# Design review: a nanobody against a GyrI-like protein

The target is a GyrI-like small molecule binding domain-containing protein.

Target sequence: MNMLEMVDAYFQDAGLYDGWTSQLQFWNDTGDGNEQFIVLQSNGGTQVMDELGGDFYFSLYVVGKHGQYNVADVDAKALEIIEYIKTHPIDSCVNYIQLQAPLGRPMLTEEKRPVHELLLRVVK

Starting nanobody, numbered sequentially along the chain: QLQLVETGGGLVKPGGSLRLSCVVSGFIVNENSMAWVRQAPGKELEWVSSISQIIRMIYYEDSVKGRFTISTDNAKNTLYLQMSSLKPEDTAVYYCARPLPMRADDSSFVLHWGQGTQVTVSS

Here is the predicted structure of the unmutated complex.
């Protein structure tokens, strides 16, 4: 099981995708304004010398329904995920998972979906 | 080896235009978040624009929105910043960057930096 699949399973097993359409690597927006998404993206394997061996970085995008007024739902989901990571930093296949940066301001897509990006560091 | 090489800077009068290019080797531009970041003399780094083709998002700092356009050319593995209606306050060194988050507030989350290209807007 590769790192992307392990991180995906970590969130799936926690029930954190319940009520959200989960996708890997690429966001496929079907155009349904009432659909909301969680997209897990590997930020590439890297051989950059300033990263520790075995460090892997991921972005988790929490993408809300159409309309900036849905930002509260996206905020709530992002905070739920952050709290879960803080209290469950260990997976059976990974040594450690953490939120690498504080939660930033939400963004809006062109379709006016609110989005949070969570930067994750995973150590194996 | 990984390299980000910026070109296209120079001296331009207010109201003018420039196109910055960043030729990338060692990774694929369209599979990563990419950014332009600038630093005016004596000032902190300022995030100018970011693009992710994976999540189909583009960000612009408010002061450049409507005047600058970020884009990529996959065939040339190149990131661009088209700048128009340039103002003296746009004077800075412009860096091409590969950030971890699409929009970073902290340079410690940038994986790779280019060497920068000087843009000077002056009468």
């Amino acid at each position: 099981m590769n790192m992307l699949e392990m991180v995906d399973a970590y969130f799936q097993d926690a029930g954190l995708y319940d009520g959200w359409t989960s996708q890997l690597q690429f966001w496929n927006d079907t155009g349904d304004g009432n659909e909301q998404f969680i997209v897990l993206q590997s930020n590439g394997g890297t051989q950059v010398m300033d990263e520790l061996g075995g460090d892997f970085y991921f972005s988790l995008y929490v993408v809300g329904k159409h309309g900036q007024y849905n930002v509260a739902d996206v905020d709530a989901k992002a905070l739920e995920i952050i709290e879960y990571i803080k209290t469950h930093p260990i997976d059976s296949c990974v040594n450690y998972i953490q939120l690498q940066a504080p939660l930033g301001r939400p963004m809006l897509t062109e379709e006016k979906r609110p989005v949070h990006e969570l930067l994750l560091r995973v150590v194996k | 080896q990984l390299q980000l090489v910026e070109t296209g800077g120079g001296l331009v009068k207010p109201g003018g235009s420039l196109r910055l290019s960043c030729v990338v080797s060692g990774f694929i531009v369209n599979e990563n978040s990419m950014a332009w970041v600038r630093q005016a003399p004596g000032k902190e780094l300022e995030w100018v624009s970011s693009i992710s083709q994976i999540i189909r998002m583009i960000y612009y700092e408010d002061s450049v929105k409507g005047r600058f356009t970020i884009s990529t050319d996959n065939a040339k593995n190149t990131l661009y910043l088209q700048m128009s209606s340039l103002k003296p306050e746009d004077t800075a060194v412009y860096y091409c960057a590969r950030p971890l988050p699409m929009r970073a507030d902290d340079s410690s989350f940038v994986l790779h930096w280019g060497q920068g290209t000087q843009v000077t807007v002056s009468s």

All structures and changes in binding described here are computed predictions, not measurements.

## The CDR2 loop

If asparagine in place of the binder's Ile54 is tested, it should come out behind the starting design, the first incumbent. Neither design can be placed reliably on the target, so no contacts explain the result. Ile54 stays.

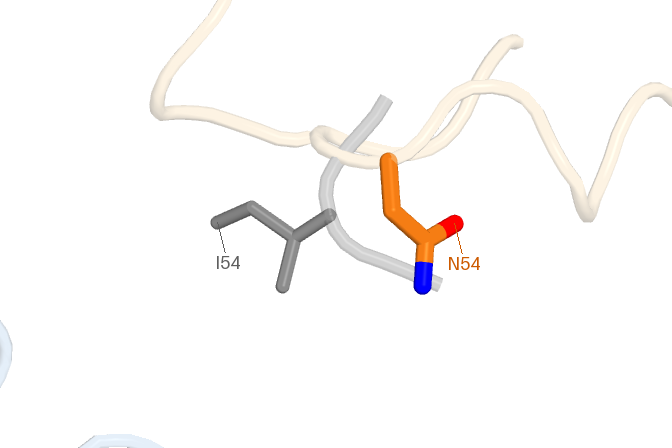
Asparagine (orange) in place of Ile54 (gray, overlaid on the new pose), with no target residue near enough to be drawn in the blue used for them. Only one of the repeated predictions is pictured each time, with dashes for its possible hydrogen bonds; the text follows the consensus of the predictions, so the two can differ.

If the binder is given glutamine in place of Met57, it will likely bind the target worse. Glutamine is similar in length but more polar, though with both poses uncertain the cause remains open. Met57 is retained.

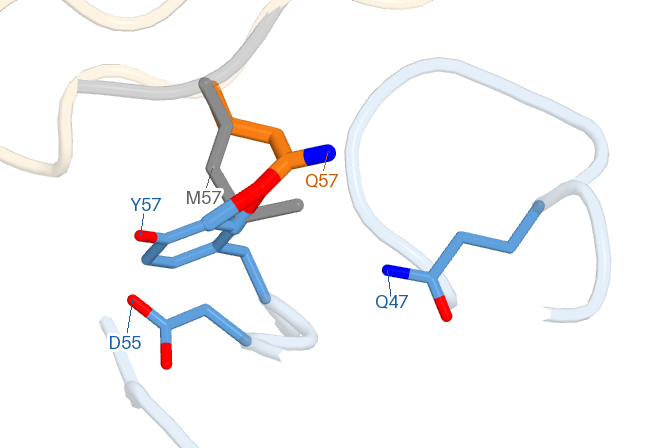
Glutamine in place of Met57, with the old binder overlaid on the new pose, near target Gln47, Asp55 and Tyr57.

The variant with methionine in place of Ile55 is predicted to leave the nanobody far better able to bind. A well-defined complex now emerges, in which Met55 lies against the target's Trp27, Val39 and Tyr61. A flexible, unbranched side chain plausibly settles into this aromatic and aliphatic patch where isoleucine cannot. This variant becomes the incumbent.

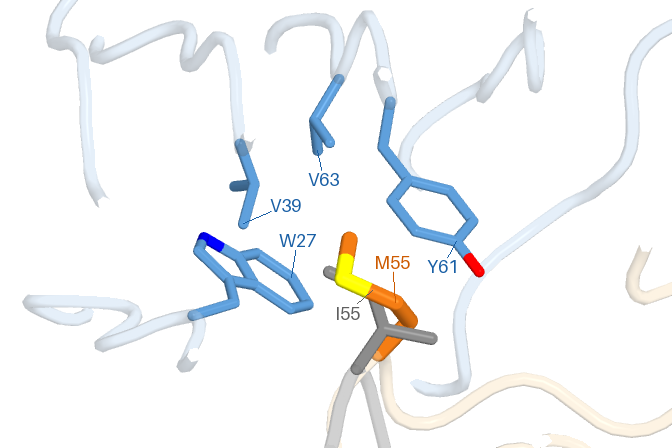
Methionine in place of Ile55, with target Trp27, Val39, Tyr61 and Val63.

When valine is introduced into the incumbent in place of Met55, predicted binding declines sharply. The pose that rested Met55 on target Trp27, Val39 and Tyr61 gives way to an uncertain one. Valine branches next to the backbone, like isoleucine, and probably lacks the necessary reach. Met55 stays.

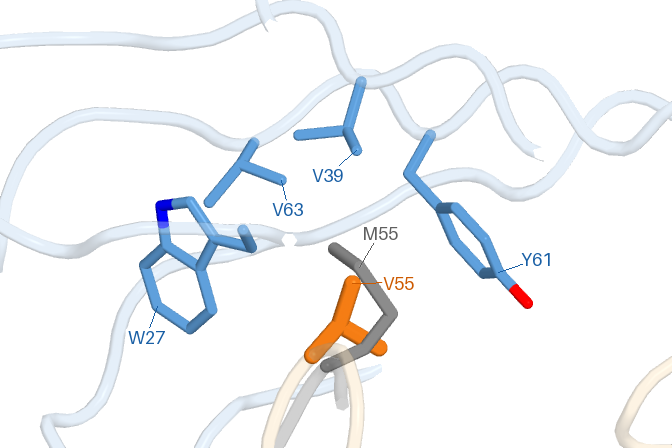
Valine in place of Met55, with target Trp27, Val39, Tyr61 and Val63.

## CDR3 and the target's strands

With glutamine in place of the binder's Arg103, the interface is expected to become stronger. Arginine only grazes the target's Arg105, Met107 and Glu117, whereas glutamine sits against Met107. Closer packing may help, as may removing a positive charge near target Arg105. Gln103 is carried forward.

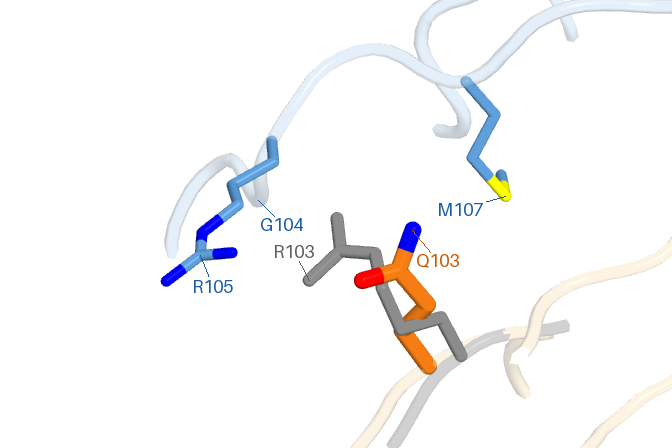
Glutamine in place of Arg103, with target Gly104, Arg105 and Met107.

Carrying valine in place of Met102, the binder is predicted to be severely impaired relative to the incumbent. Valine still touches target Met107 and keeps the backbone hydrogen bond to target Glu117, but loses methionine's packing against that glutamate. The lost contact may matter here, and a new hydrogen bond from the backbone of binder Glu31 to target Gln41 does not rescue the variant. The incumbent stands.

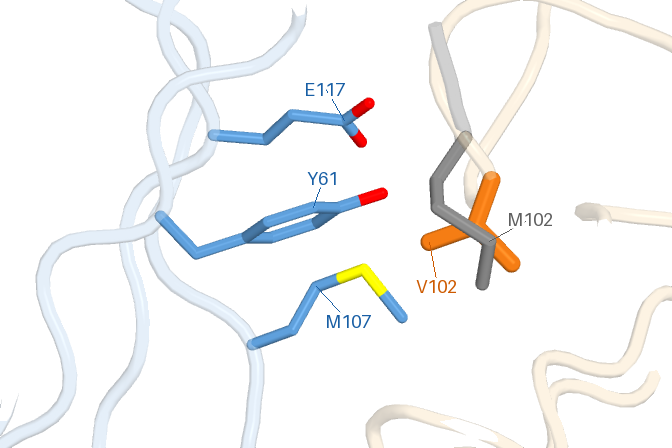
Valine in place of Met102, with target Tyr61, Met107 and Glu117.

If glycine in place of Pro101 and valine in place of Met102 are tested together, the binder should come out ahead of the incumbent. Proline rests on target Leu119, while glycine only brushes it and target Ser59, Tyr61 and Glu117. Val102 makes the same contacts as in the previous variant. The binder's backbone gains hydrogen bonds from Leu100 to target Ser59 and from Gln103 to target Glu117, although Leu100 stops packing against target Asn43 and binder Phe109 leaves target Leu119.

Only glycine separates this variant from the previous one, so it accounts for the recovery when valine is present. Removing the rigid proline ring may let the loop align with the target's strands. Glycine alongside Met102 is untested, so whether valine helps is unknown. Both mutations enter the incumbent.

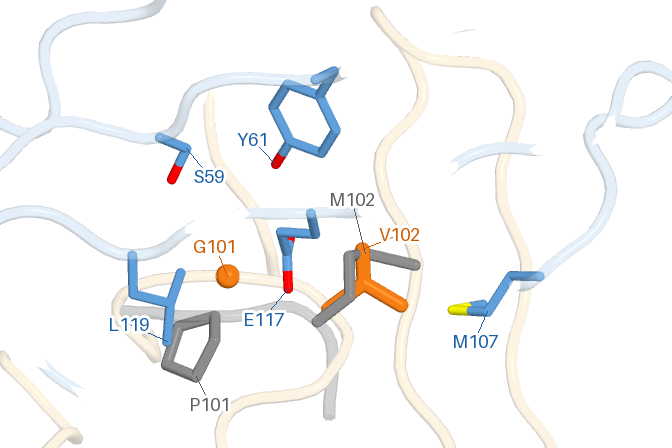
Glycine in place of Pro101 and valine in place of Met102, with target Ser59, Tyr61, Met107, Glu117 and Leu119.

## CDR2 and the surface around target Trp27 and Tyr61

Given leucine in place of Met57, the binder will likely bind the target about as well as before. Leucine keeps methionine's contacts with target Tyr61, Met107 and Val115 and adds Thr109. This patch seems to accept another hydrophobic shape without rewarding the extra contact. Met57 remains.

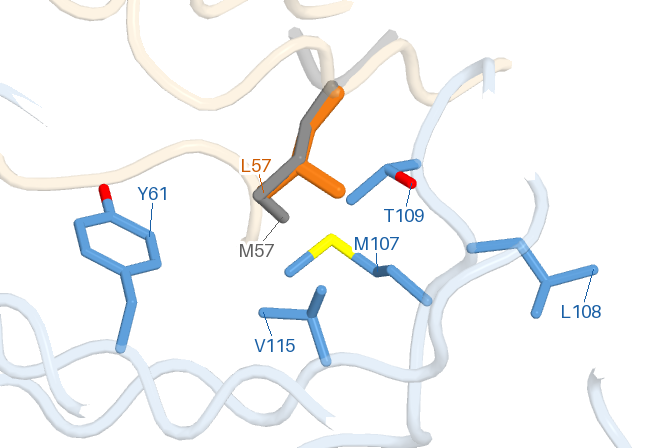
Leucine in place of Met57, with target Tyr61, Met107, Leu108, Thr109 and Val115.

The variant with asparagine in place of Ile54, now built on the current incumbent, is predicted to be less able to bind. Both side chains lie against target Phe26, and asparagine adds a hydrogen bond to the backbone of target Trp27. That bond may not repay the cost of stripping water from an amide beside an aromatic ring. Ile54 is kept.

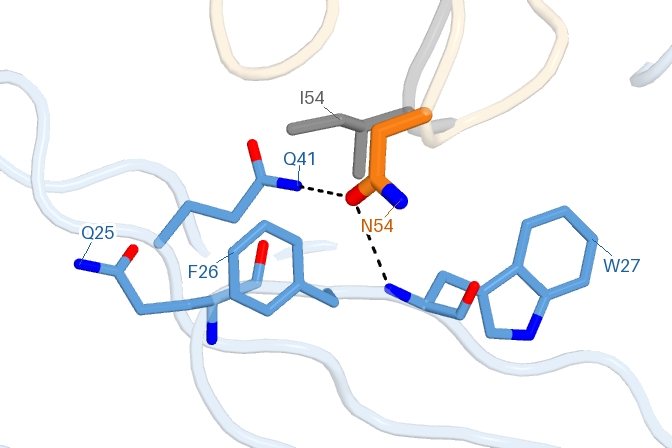
Asparagine in place of Ile54, with target Gln25, Phe26, Trp27 and Gln41.

When isoleucine is introduced into the incumbent in place of Met55, modelled binding falls steeply. Isoleucine reaches target Trp27 and Tyr61 but misses Val39 and Gln41, which methionine contacts in this design. Binder Val102 also comes away from target Met107, suggesting that the fit at position 55 affects how CDR3 is seated. The mutation is dropped.

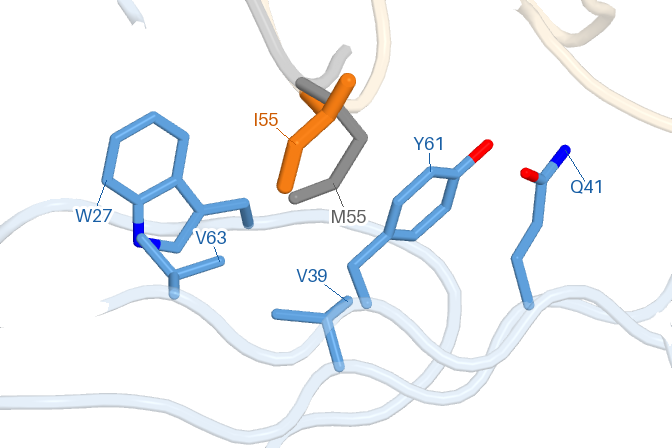
Isoleucine in place of Met55, with target Trp27, Val39, Gln41, Tyr61 and Val63.

With isoleucine in place of the binder's Met57, the interface is expected to become neither appreciably stronger nor weaker. Isoleucine trades target Tyr61 for Thr109 while holding on to Met107 and Val115, again pointing to a tolerant hydrophobic site. The incumbent keeps Met57.

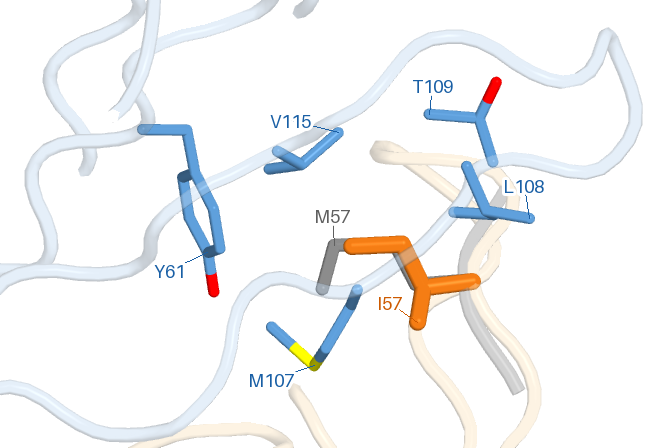
Isoleucine in place of Met57, with target Tyr61, Met107, Leu108, Thr109 and Val115.

## Packing and charge across CDR2 and CDR3

Carrying glutamate in place of Arg56 and valine in place of Leu100, the binder is greatly impaired in predicted binding. Arg56 lies against target Trp27, Glu110 and Glu111, with a backbone-to-backbone hydrogen bond to Glu110 and a salt bridge to Glu111. Glutamate keeps only the Trp27 packing and puts a negative charge beside Glu111.

Val100 preserves leucine's backbone hydrogen bonds to target Asn43 and Ser59 and its packing with target Tyr57 and Leu119. The charge reversal is therefore the likelier cause, although this variant cannot separate the mutations. Neither is adopted.

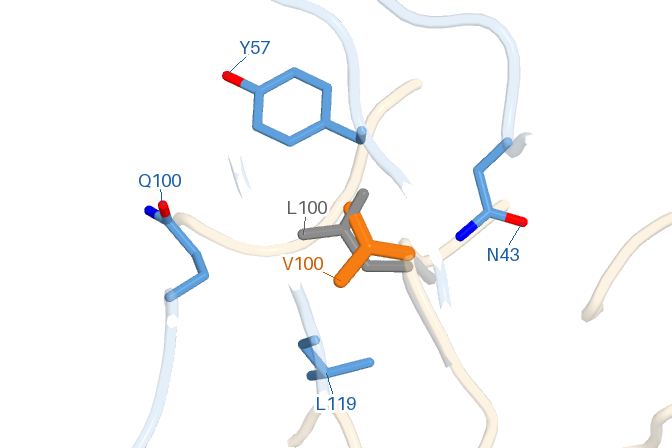
Valine in place of Leu100, with target Asn43, Tyr57, Gln100 and Leu119.

If leucine in place of the binder's Met55 is tested, it should come out far behind the incumbent. Like isoleucine, it retains target Trp27 and Tyr61 but loses Val39 and Gln41. Neighbouring Arg56 also loses its packing with target Trp27 and Glu110 and its backbone bond to Glu110. Hydrophobicity alone appears insufficient, since branching even one carbon farther out seems to unsettle the loop. Met55 stays.

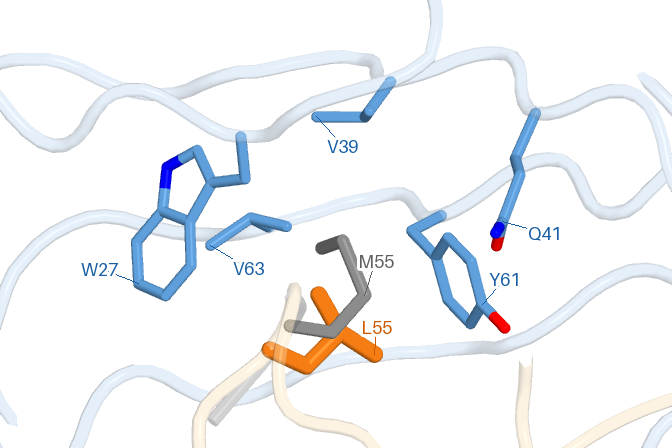
Leucine in place of Met55, with target Trp27, Val39, Gln41, Tyr61 and Val63.

If the binder is given valine in place of Arg56, it will likely bind much worse. Where arginine engages target Trp27, Glu110 and Glu111, the valine variant has no dependable pose. This mutation isolates position 56 and suggests that arginine's length, charge or both help anchor the loop. Arg56 is retained.

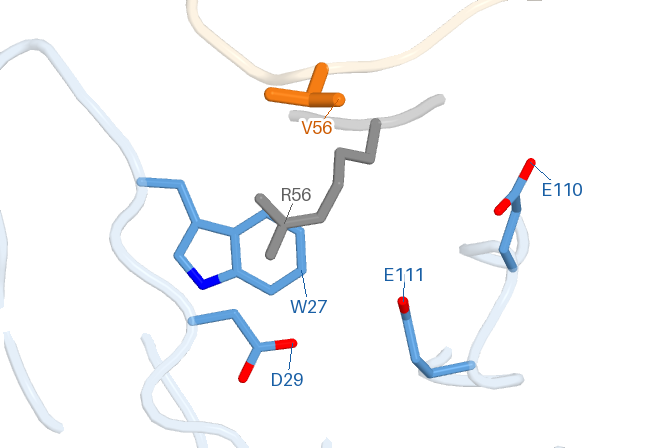
Valine in place of Arg56, with target Trp27, Asp29, Glu110 and Glu111.

The variant with lysine in place of Gln103 is expected to leave the nanobody less able to bind. Lysine keeps the backbone hydrogen bond to target Glu117, but bonds to the target's backbone at Pro102 instead of Arg105 and loses the contact with Met107. Binder Leu100 regains its packing against target Asn43, without making up the difference. As with arginine, a long cationic side chain seems a poorer match here, and Gln103 stays.

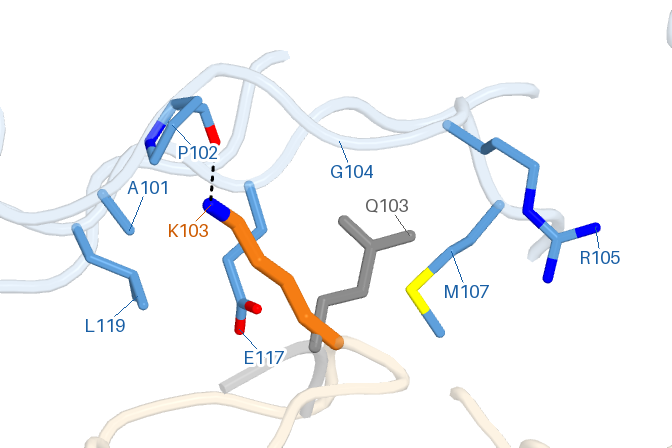
Lysine in place of Gln103, with target Pro102, Arg105, Met107 and Glu117 among the residues drawn.

## What the target asks of a binder

The best design overall carries methionine in place of Ile55, glycine in place of Pro101, valine in place of Met102 and glutamine in place of Arg103. It is predicted to bind far better than the starting nanobody, and its interface is modelled with confidence.

Final sequence: QLQLVETGGGLVKPGGSLRLSCVVSGFIVNENSMAWVRQAPGKELEWVSSISQIMRMIYYEDSVKGRFTISTDNAKNTLYLQMSSLKPEDTAVYYCARPLGVQADDSSFVLHWGQGTQVTVSS

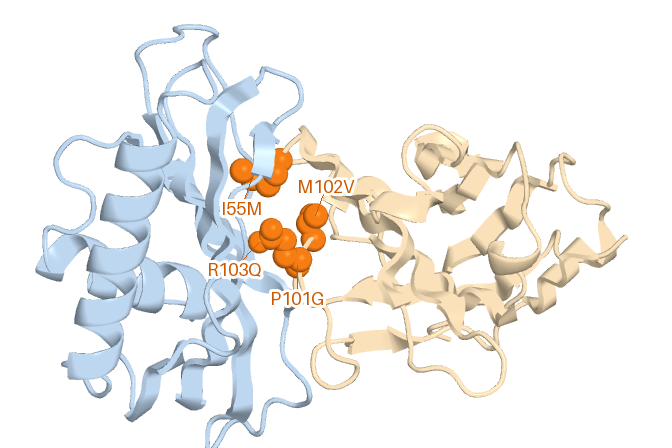
The whole final complex, with the target pale blue, the binder pale orange and the side chains that differ from the start as orange spheres.

In CDR2, the predictions most clearly favor methionine at 55, reaching across target Trp27, Val39, Gln41 and Tyr61, and arginine at 56, paired with target Glu111. They prefer hydrophobic residues on either side: isoleucine at 54 against target Phe26, and methionine, leucine or isoleucine at 57 against target Met107 and Val115.

In CDR3, they favor a backbone that hydrogen-bonds from positions 100, 102 and 103 to the target's Asn43, Ser59 and Glu117, with glycine at 101 accompanying valine at 102, and neutral glutamine at 103. Binder Glu31 against target Phe26, Arg98 bonded to the backbone of target Asn43, and Phe109 against target Gln100 and Ala101 complete the modelled interface, though no variant probes their preferences.

The predictions argue against branched side chains at binder position 55, valine and probably acidic residues at 56, arginine or lysine at 103, and valine at 102 while Pro101 remains. They also disfavor asparagine at 54 and, on weaker evidence from an uncertain pose, glutamine at 57.